# Side-chain requirements of a nanobody directed at a phage gp6-like head-tail connector protein

The target, a phage gp6-like head-tail connector protein from Bacillales, has the sequence: MNSDIITDELLEEFKDRMKISHSAEDESLKKLLFESYEELQDMCGEFSLETSVTGKGLVMERSRYVYNDATEFFEANFKTALMRLGFKNYLATRGISDGGEEV

The starting nanobody (VHH) has the sequence: QVQLQESGGGLVQAGGSLRLSCAASGSISSDNIMGWYRQAPGKQRELVAAIATDGRASYANSVKGRFTISRDNAANTVYLQMNSLKPEDTAVYYCNVVDIVGFRLTGSYWGQGTQVTVSS

In silico complex, binder last:
């Protein structure tokens, strides 16, 4: 469940964003991505990396900020996206019957 | 403690309009989600519309195009403009506010409800 949630496909997508072409950091990058996923779920509510495009994107952006020692700027810079993720997760938990979870 | 005061319900003919209001008072976060829910007799309560502080709104498919949610952030008040009302819209309508602190949904507060009755 824990680090297995971070697939090799997600790791390679993240490395492409970061322009990392080696495998020397793969284990630590998977751990970083997992920690970002756990933090965002604690912050914004649970979501699936497989189905939440917004959540996946934020996991990678938080991981990029942490990797570059810029963690303290992530929340301010992504406030709107974080609030939108929370709103989307709120809708998903409220039993919407007619597929009204999309706008 | 947060208190919600709903108003605007009543009896209306099919095809008519009503405007619901709900004012929130007390210690409410500046970031929150306001929503309208409804419960008809014998049915589960359902989300009708919700609106975030930035104005992003979502609607149940059954009310899209007929209902409009809006909010006044300075007054912590949410509105539901209900047009083209149908008998199946008959329900008790509840206001809900969910607080957001540090991006986390932390509190949920409910009004007492207001009856909307749509006659044929």
């Amino acid at each position: 469940m824990n680090s297995d949630i971070i697939t090799d496909e997600l790791l390679e997508e993240f490395k492409d964003r970061m322009k990392i072409s080696h495998s020397a950091e793969d284990e630590s990058l998977k751990k970083l991505l997992f920690e970002s996923y756990e933090e965002l779920q604690d912050m914004c509510g649970e979501f699936s990396l497989e189905t939440s495009v917004t959540g996946k994107g934020l996991v990678m952006e938080r991981s990029r900020y942490v990797y570059n020692d810029a963690t303290e700027f992530f929340e301010a810079n992504f406030k709107t996206a974080l609030m939108r993720l929370g709103f989307k997760n709120y809708l998903a938990t409220r039993g919407i019957s007619d597929g009204g979870e999309e706008v | 403690q947060v208190q919600l005061q709903e108003s605007g319900g009543g009896l209306v003919q099919a095809g008519g309009s009503l405007r619901l209001s709900c004012a929130a008072s007390g210690s409410i976060s500046s970031d929150n989600i306001m929503g309208w829910y409804r419960q008809a007799p014998g049915k589960q309560r359902e989300l009708v519309a919700a609106i975030a502080t930035d104005g992003r709104a979502s609607y149940a498919n059954s009310v899209k195009g007929r209902f409009t949610i809006s909010r006044d952030n300075a007054a912590n008040t949410v509105y539901l403009q209900m047009n083209s009302l149908k008998p199946e819209d008959t329900a008790v309508y509840y206001c809900n506010v969910v607080d957001i602190v540090g991006f986390r949904l932390t509190g949920s507060y409910w009004g007492q409800g207001t009856q909307v009755t749509v006659s044929s």

Residues are numbered sequentially along each chain, not by an antibody scheme. The site is largely helical. Target M83, F87 and Y90 form a hydrophobic surface, flanked by the charged R84 and R94 and by I96 in the following loop. Nearby, target M43, E75, K79 and L82 surround the nanobody's F103, with the acidic D42 beside them.

All structures, and every gain or loss in binding, are computed predictions that no measurement has checked. Each variant is compared with its parent, the best design up to that point.

## L105R

Binder L105, in CDR3, rests against target Y90. Mutating it to arginine is computed to be favorable, and the variant becomes the parent.

R105 keeps the Y90 contact and adds a hydrogen bond to the backbone of target G86, despite lying near the positive R94. The pose shifts: binder L47 reaches R94, and binder R104 gains target M43 and a salt bridge to E39. Meanwhile R104 loses its backbone hydrogen bond to D42, and binder I100 leaves M83. Arginine probably suits the position because its long stem covers the ring while its tip donates hydrogen bonds, although the rearrangement may also contribute.

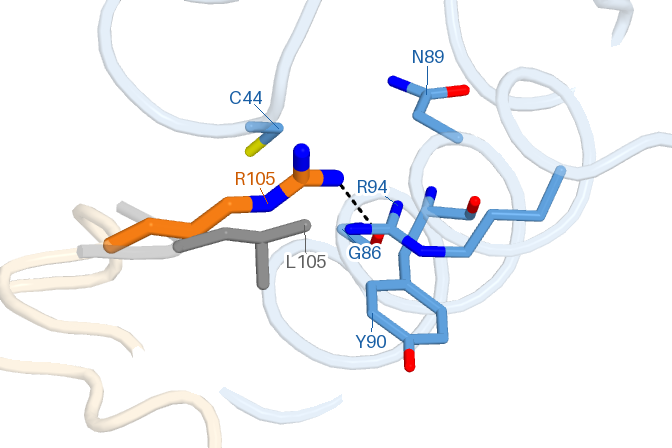
L105R, with the old side chain in gray, the new one in orange, and target C44, G86, N89, Y90 and R94 in blue. Only one of the repeated predictions is pictured each time, with dashes for its possible hydrogen bonds; the description keeps to bonds found in a majority of the models.

## V98I

Binder V98, also in CDR3, lies against target Y90. Isoleucine here is computed to be neutral, so valine stays. The longer side chain touches the same ring and finds no new partner, suggesting that its extra carbon is accommodated but adds little.

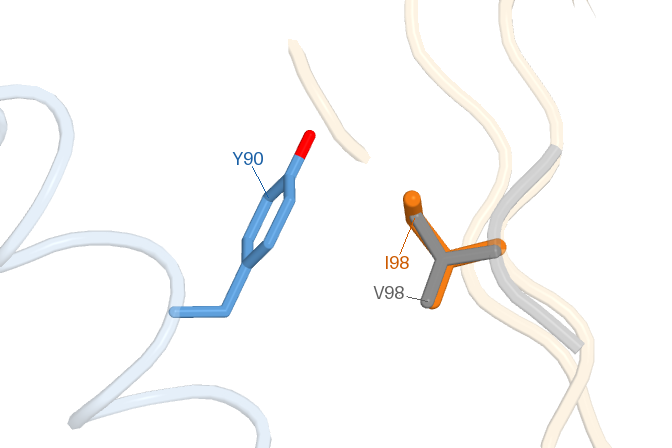
V98I beside target Y90.

## I33M

In CDR1, binder I33 contacts both target F87 and Y90. The change to methionine is computed to be unfavorable and is dropped. M33 reaches the same rings, so the contacts do not explain the loss. A rigid, branched side chain may fit them at less cost than a flexible one.

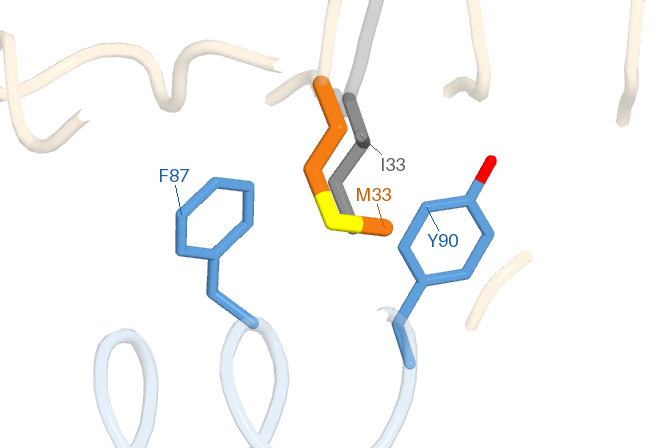
I33M with target F87 and Y90.

## A57T

Binder A57, in CDR2, only grazes target F87. Threonine is computed to be unfavorable, and the parent is kept. The contact remains marginal and offers no explanation, though a β-branched residue could disturb the local backbone.

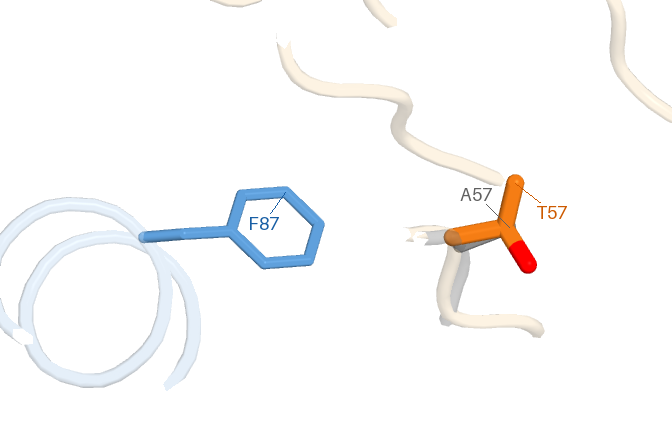
A57T near target F87.

## Y59F

Binder Y59, in CDR2, makes glancing contact with target I96. Removing its hydroxyl leaves predicted binding essentially unchanged, and the mutation is not retained. F59 brushes I96 just as lightly, so the hydroxyl appears to matter little.

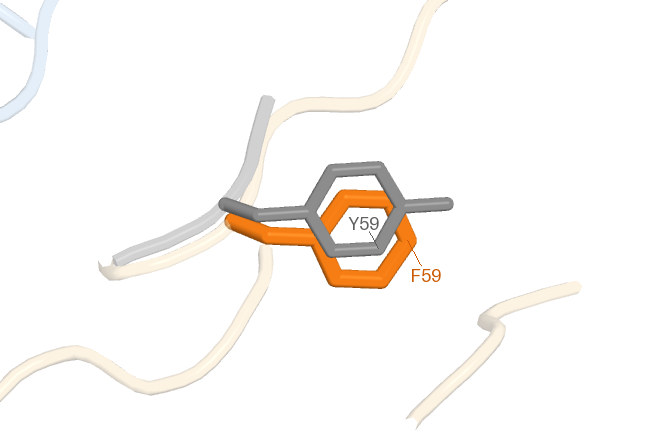
Y59F, with no target residue near enough to be drawn.

## G102A

Binder G102, in CDR3, just reaches target M43. The computed effect of alanine is negligible, and glycine remains. The contact with M43 is still faint: the loop seems to accept a methyl group without burying it usefully.

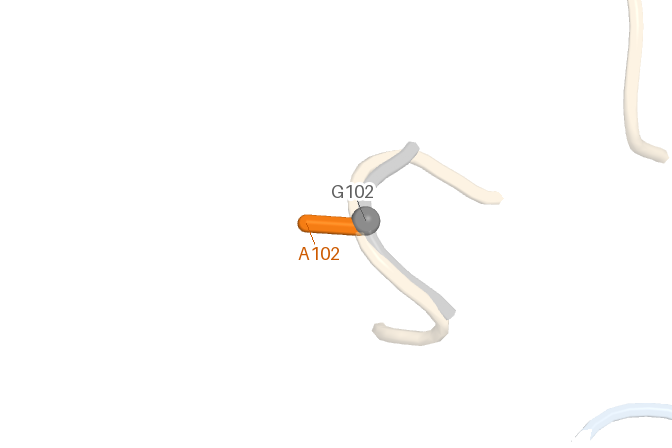
G102A, with no target residue within drawing range.

## R104N

Binder R104, in CDR3, forms salt bridges with target E39 and D42 and leans on M43. Replacing it with asparagine is computed to be unfavorable, so arginine is kept.

N104 has no lasting contact with the target, and the neighboring binder F103 loses E75, K79 and L82. Binder D31 gains a salt bridge to target K79, and binder I100 meets M83 and G86, but these do not compensate. A short, neutral residue presumably cannot hold this part of the loop against the acidic patch.

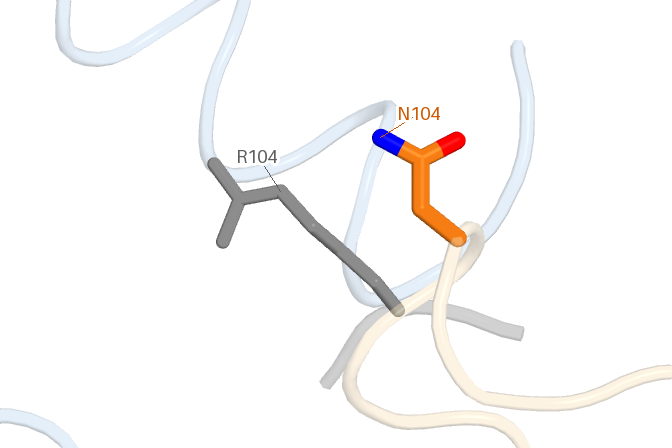
R104N, with the parent laid onto the variant's pose and no target residue close enough to draw.

## S58M

In the parent, binder S58 of CDR2 sits against target L91. Methionine at this position is computed to be unfavorable and is not carried forward.

M58 has more partners, touching target F87, L91 and the tail residues E101 and E102. The pose shifts, however: binder I100 regains M83, while binder L47 and R105 move away from R94. The larger side chain may be accommodated only by displacing the nanobody, and contacts with a probably flexible tail may be worth little.

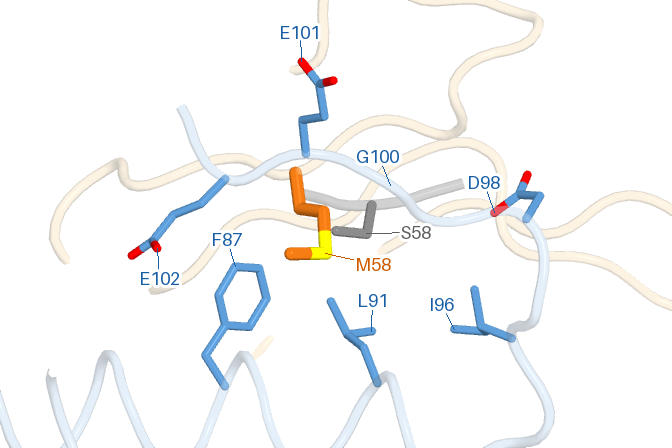
S58M among target F87, L91, I96, D98, E101 and E102.

## F103D

Binder F103, in CDR3, nestles among target M43, E75, K79, L82 and M83. The aspartate variant is computed to be unfavorable, and the parent stands.

The nanobody takes a different pose, in which D103 has lost all these partners and instead makes a backbone hydrogen bond to target R94. A carboxylate is probably ill suited to a pocket lined by methionine and leucine and bordered by E75.

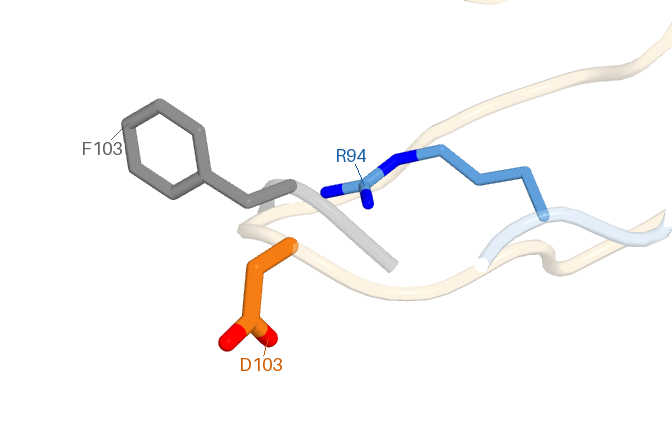
F103D with target R94, the parent being laid onto the variant's pose.

## A50Y

Binder A50, in CDR2, lies against target F87 and Y90. Tyrosine is computed to be strongly unfavorable and is discarded. The variant cannot be placed reliably on the target, so no new contacts can be assigned. Most likely, the space that holds a methyl group beside these rings cannot admit another ring.

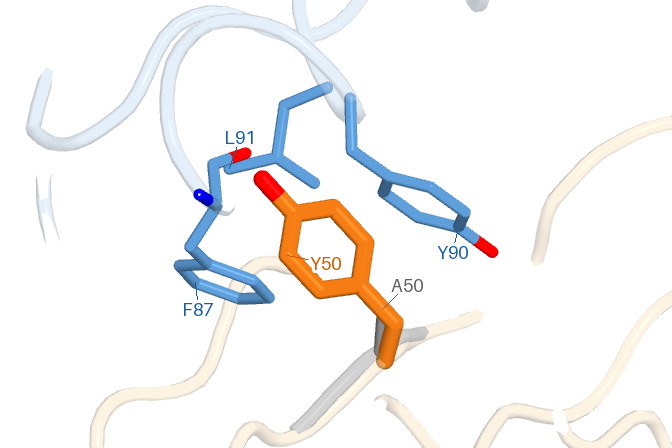
A50Y laid onto the parent's pose, with target F87, Y90 and L91.

## Y59H

Binder Y59, which skims target I96, is now changed to histidine. The mutation is computed to make little difference, and tyrosine stays. H59 has no persistent contact with the target. Together with Y59F, this suggests that the position contributes little to the interface.

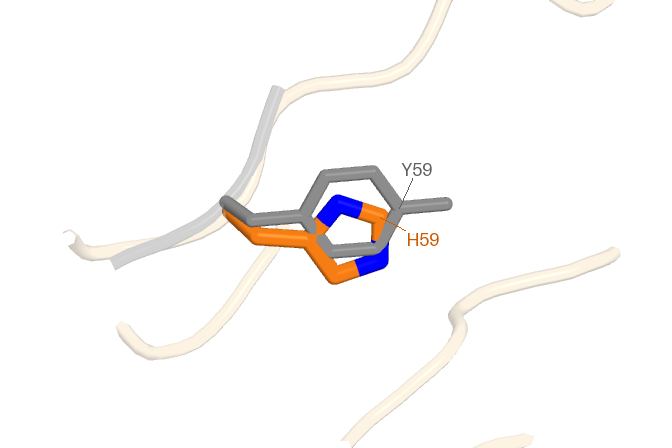
Y59H, with no target residue lying close enough to show.

## S58G

Binder S58, against target L91, here loses its side chain altogether. The mutation is computed to be favorable, and this variant, which also carries L105R, becomes the parent.

G58 lightly touches target F87, L91, I96, S97 and D98, and binder I100 recovers M83. That recovery also occurs with S58M, so it is unlikely to be the whole explanation. Glycine may let the target's loop settle closer, or allow a more comfortable CDR2 backbone conformation.

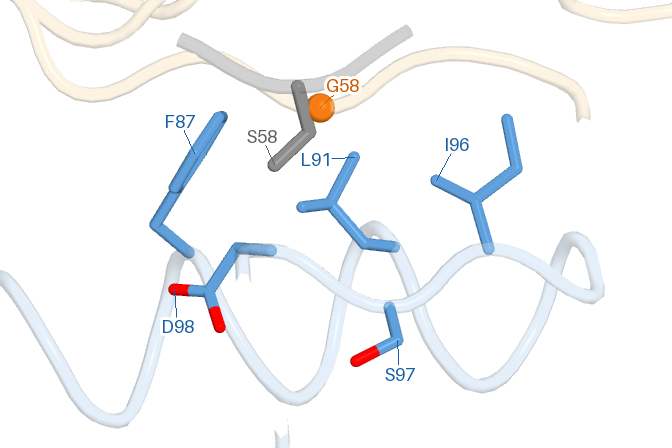
S58G with target F87, L91, I96, S97 and D98.

## A52G

Binder A52, in CDR2, contacts target F87. Trimming it to glycine has no appreciable computed effect, and the parent is unchanged. G52 only brushes the ring, which implies that the alanine methyl group contributes little.

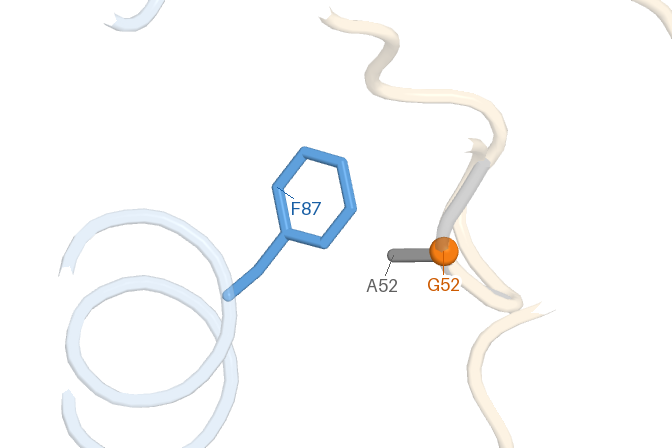
A52G next to target F87.

## G58A

Binder G58 lies loosely along target F87, L91 and the loop from I96 to D98. Adding a methyl group is computed to be unfavorable, so glycine is retained.

A58 bears on L91, as serine does. With serine, methionine and alanine all faring worse than glycine, the likely advantage is the absence of a side chain, whether through space or backbone freedom.

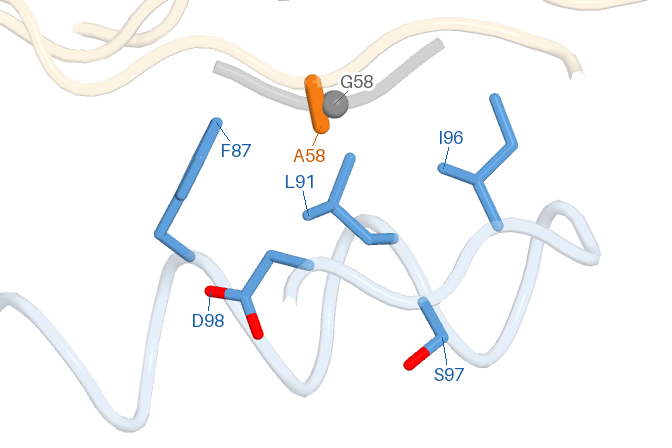
G58A with target F87, L91 and the loop residues I96 to D98.

## F103V

Binder F103, in the pocket formed by target M43, E75, K79, L82 and M83, is next replaced by valine. The change is computed to be roughly neutral and is not adopted.

V103 keeps every partner except E75, which now forms a salt bridge with binder R104 and may offset the lost bulk. Set beside F103D, this suggests that the pocket needs hydrophobic character more than an aromatic ring.

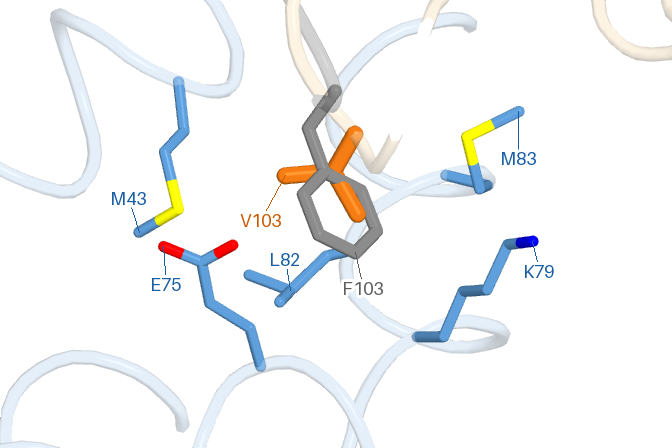
F103V among target M43, E75, K79, L82 and M83.

## A52L

Binder A52, whose partner is target F87, is mutated to leucine. This is computed to be favorable, and the variant, keeping L105R and S58G, becomes the parent.

L52 spans target M83, R84 and F87. Elsewhere, binder D31 gains a salt bridge to K79, binder L47 reaches Y90, and binder R105 forms a hydrogen bond to N89. Leucine probably covers nonpolar surface that both alanine and glycine leave open, and may seat the rest of the interface more closely.

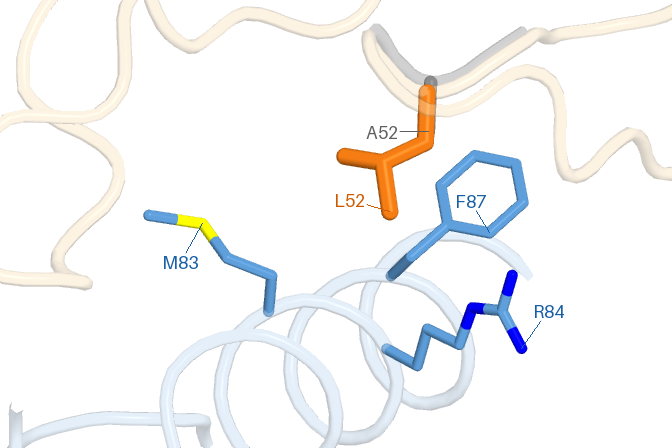
A52L with target M83, R84 and F87.

## D31E

Binder D31, in CDR1, forms a salt bridge with target K79 and touches M83. Lengthening it to glutamate is computed to bring no clear change, so aspartate stays.

E31 preserves both interactions, although binder L47 loses Y90 and binder R105 loses its hydrogen bond to N89. Either acid appears able to reach the lysine.

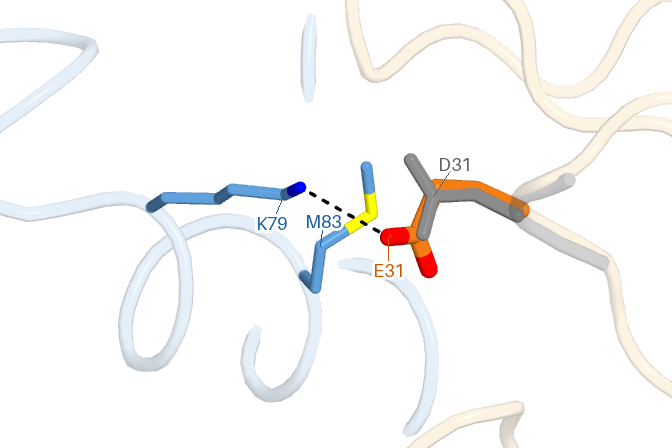
D31E with target K79 and M83.

## The resulting design

The best design carries A52L, S58G and L105R. Its predicted binding is far more favorable than that of the starting nanobody, and its interface is modelled with confidence.

Its sequence is: QVQLQESGGGLVQAGGSLRLSCAASGSISSDNIMGWYRQAPGKQRELVAAILTDGRAGYANSVKGRFTISRDNAANTVYLQMNSLKPEDTAVYYCNVVDIVGFRRTGSYWGQGTQVTVSS

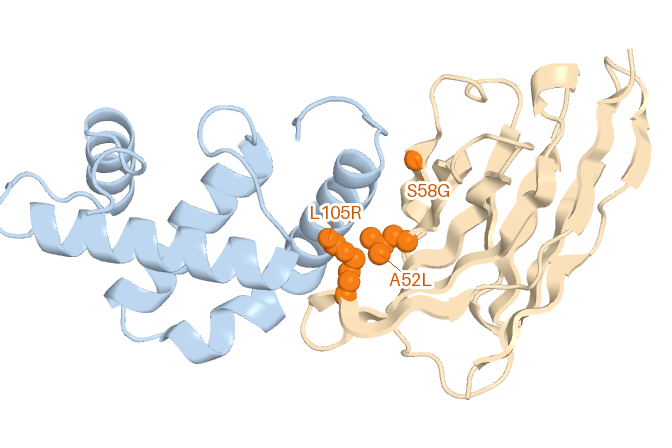
The whole final complex, with the target in pale blue, the nanobody in pale orange and the side chains that differ from the start as orange spheres.

## What the target wants from a binder

The predictions favor close nonpolar coverage of target M83, F87 and Y90, with size matched to each binder position: isoleucine rather than methionine at 33, a small residue at 50, and leucine at 52. At 58, facing target L91 and the adjoining loop, they favor glycine. Binder Y37, L47, D54, R56 and I100 also contact the target in the final model, including hydrogen bonds from Y37 to target Y90 and R94 and a salt bridge from D54 to target R84, but these positions are untested.

In CDR3, the predictions favor a hydrophobic residue at 103, either phenylalanine or valine, for the pocket around target M43 and L82. They favor arginine at 104 for target E39 and D42, and arginine at 105 to lie on Y90 while hydrogen bonding to G86 and N89. Either acid at binder position 31 pairs with target K79, and the modest changes tried at binder positions 59, 98 and 102 matter little.

The changes to avoid, on these predictions, are a bulky ring at binder position 50 above all, then aspartate at 103, a short neutral residue at 104, threonine at 57, and even a small side chain at 58.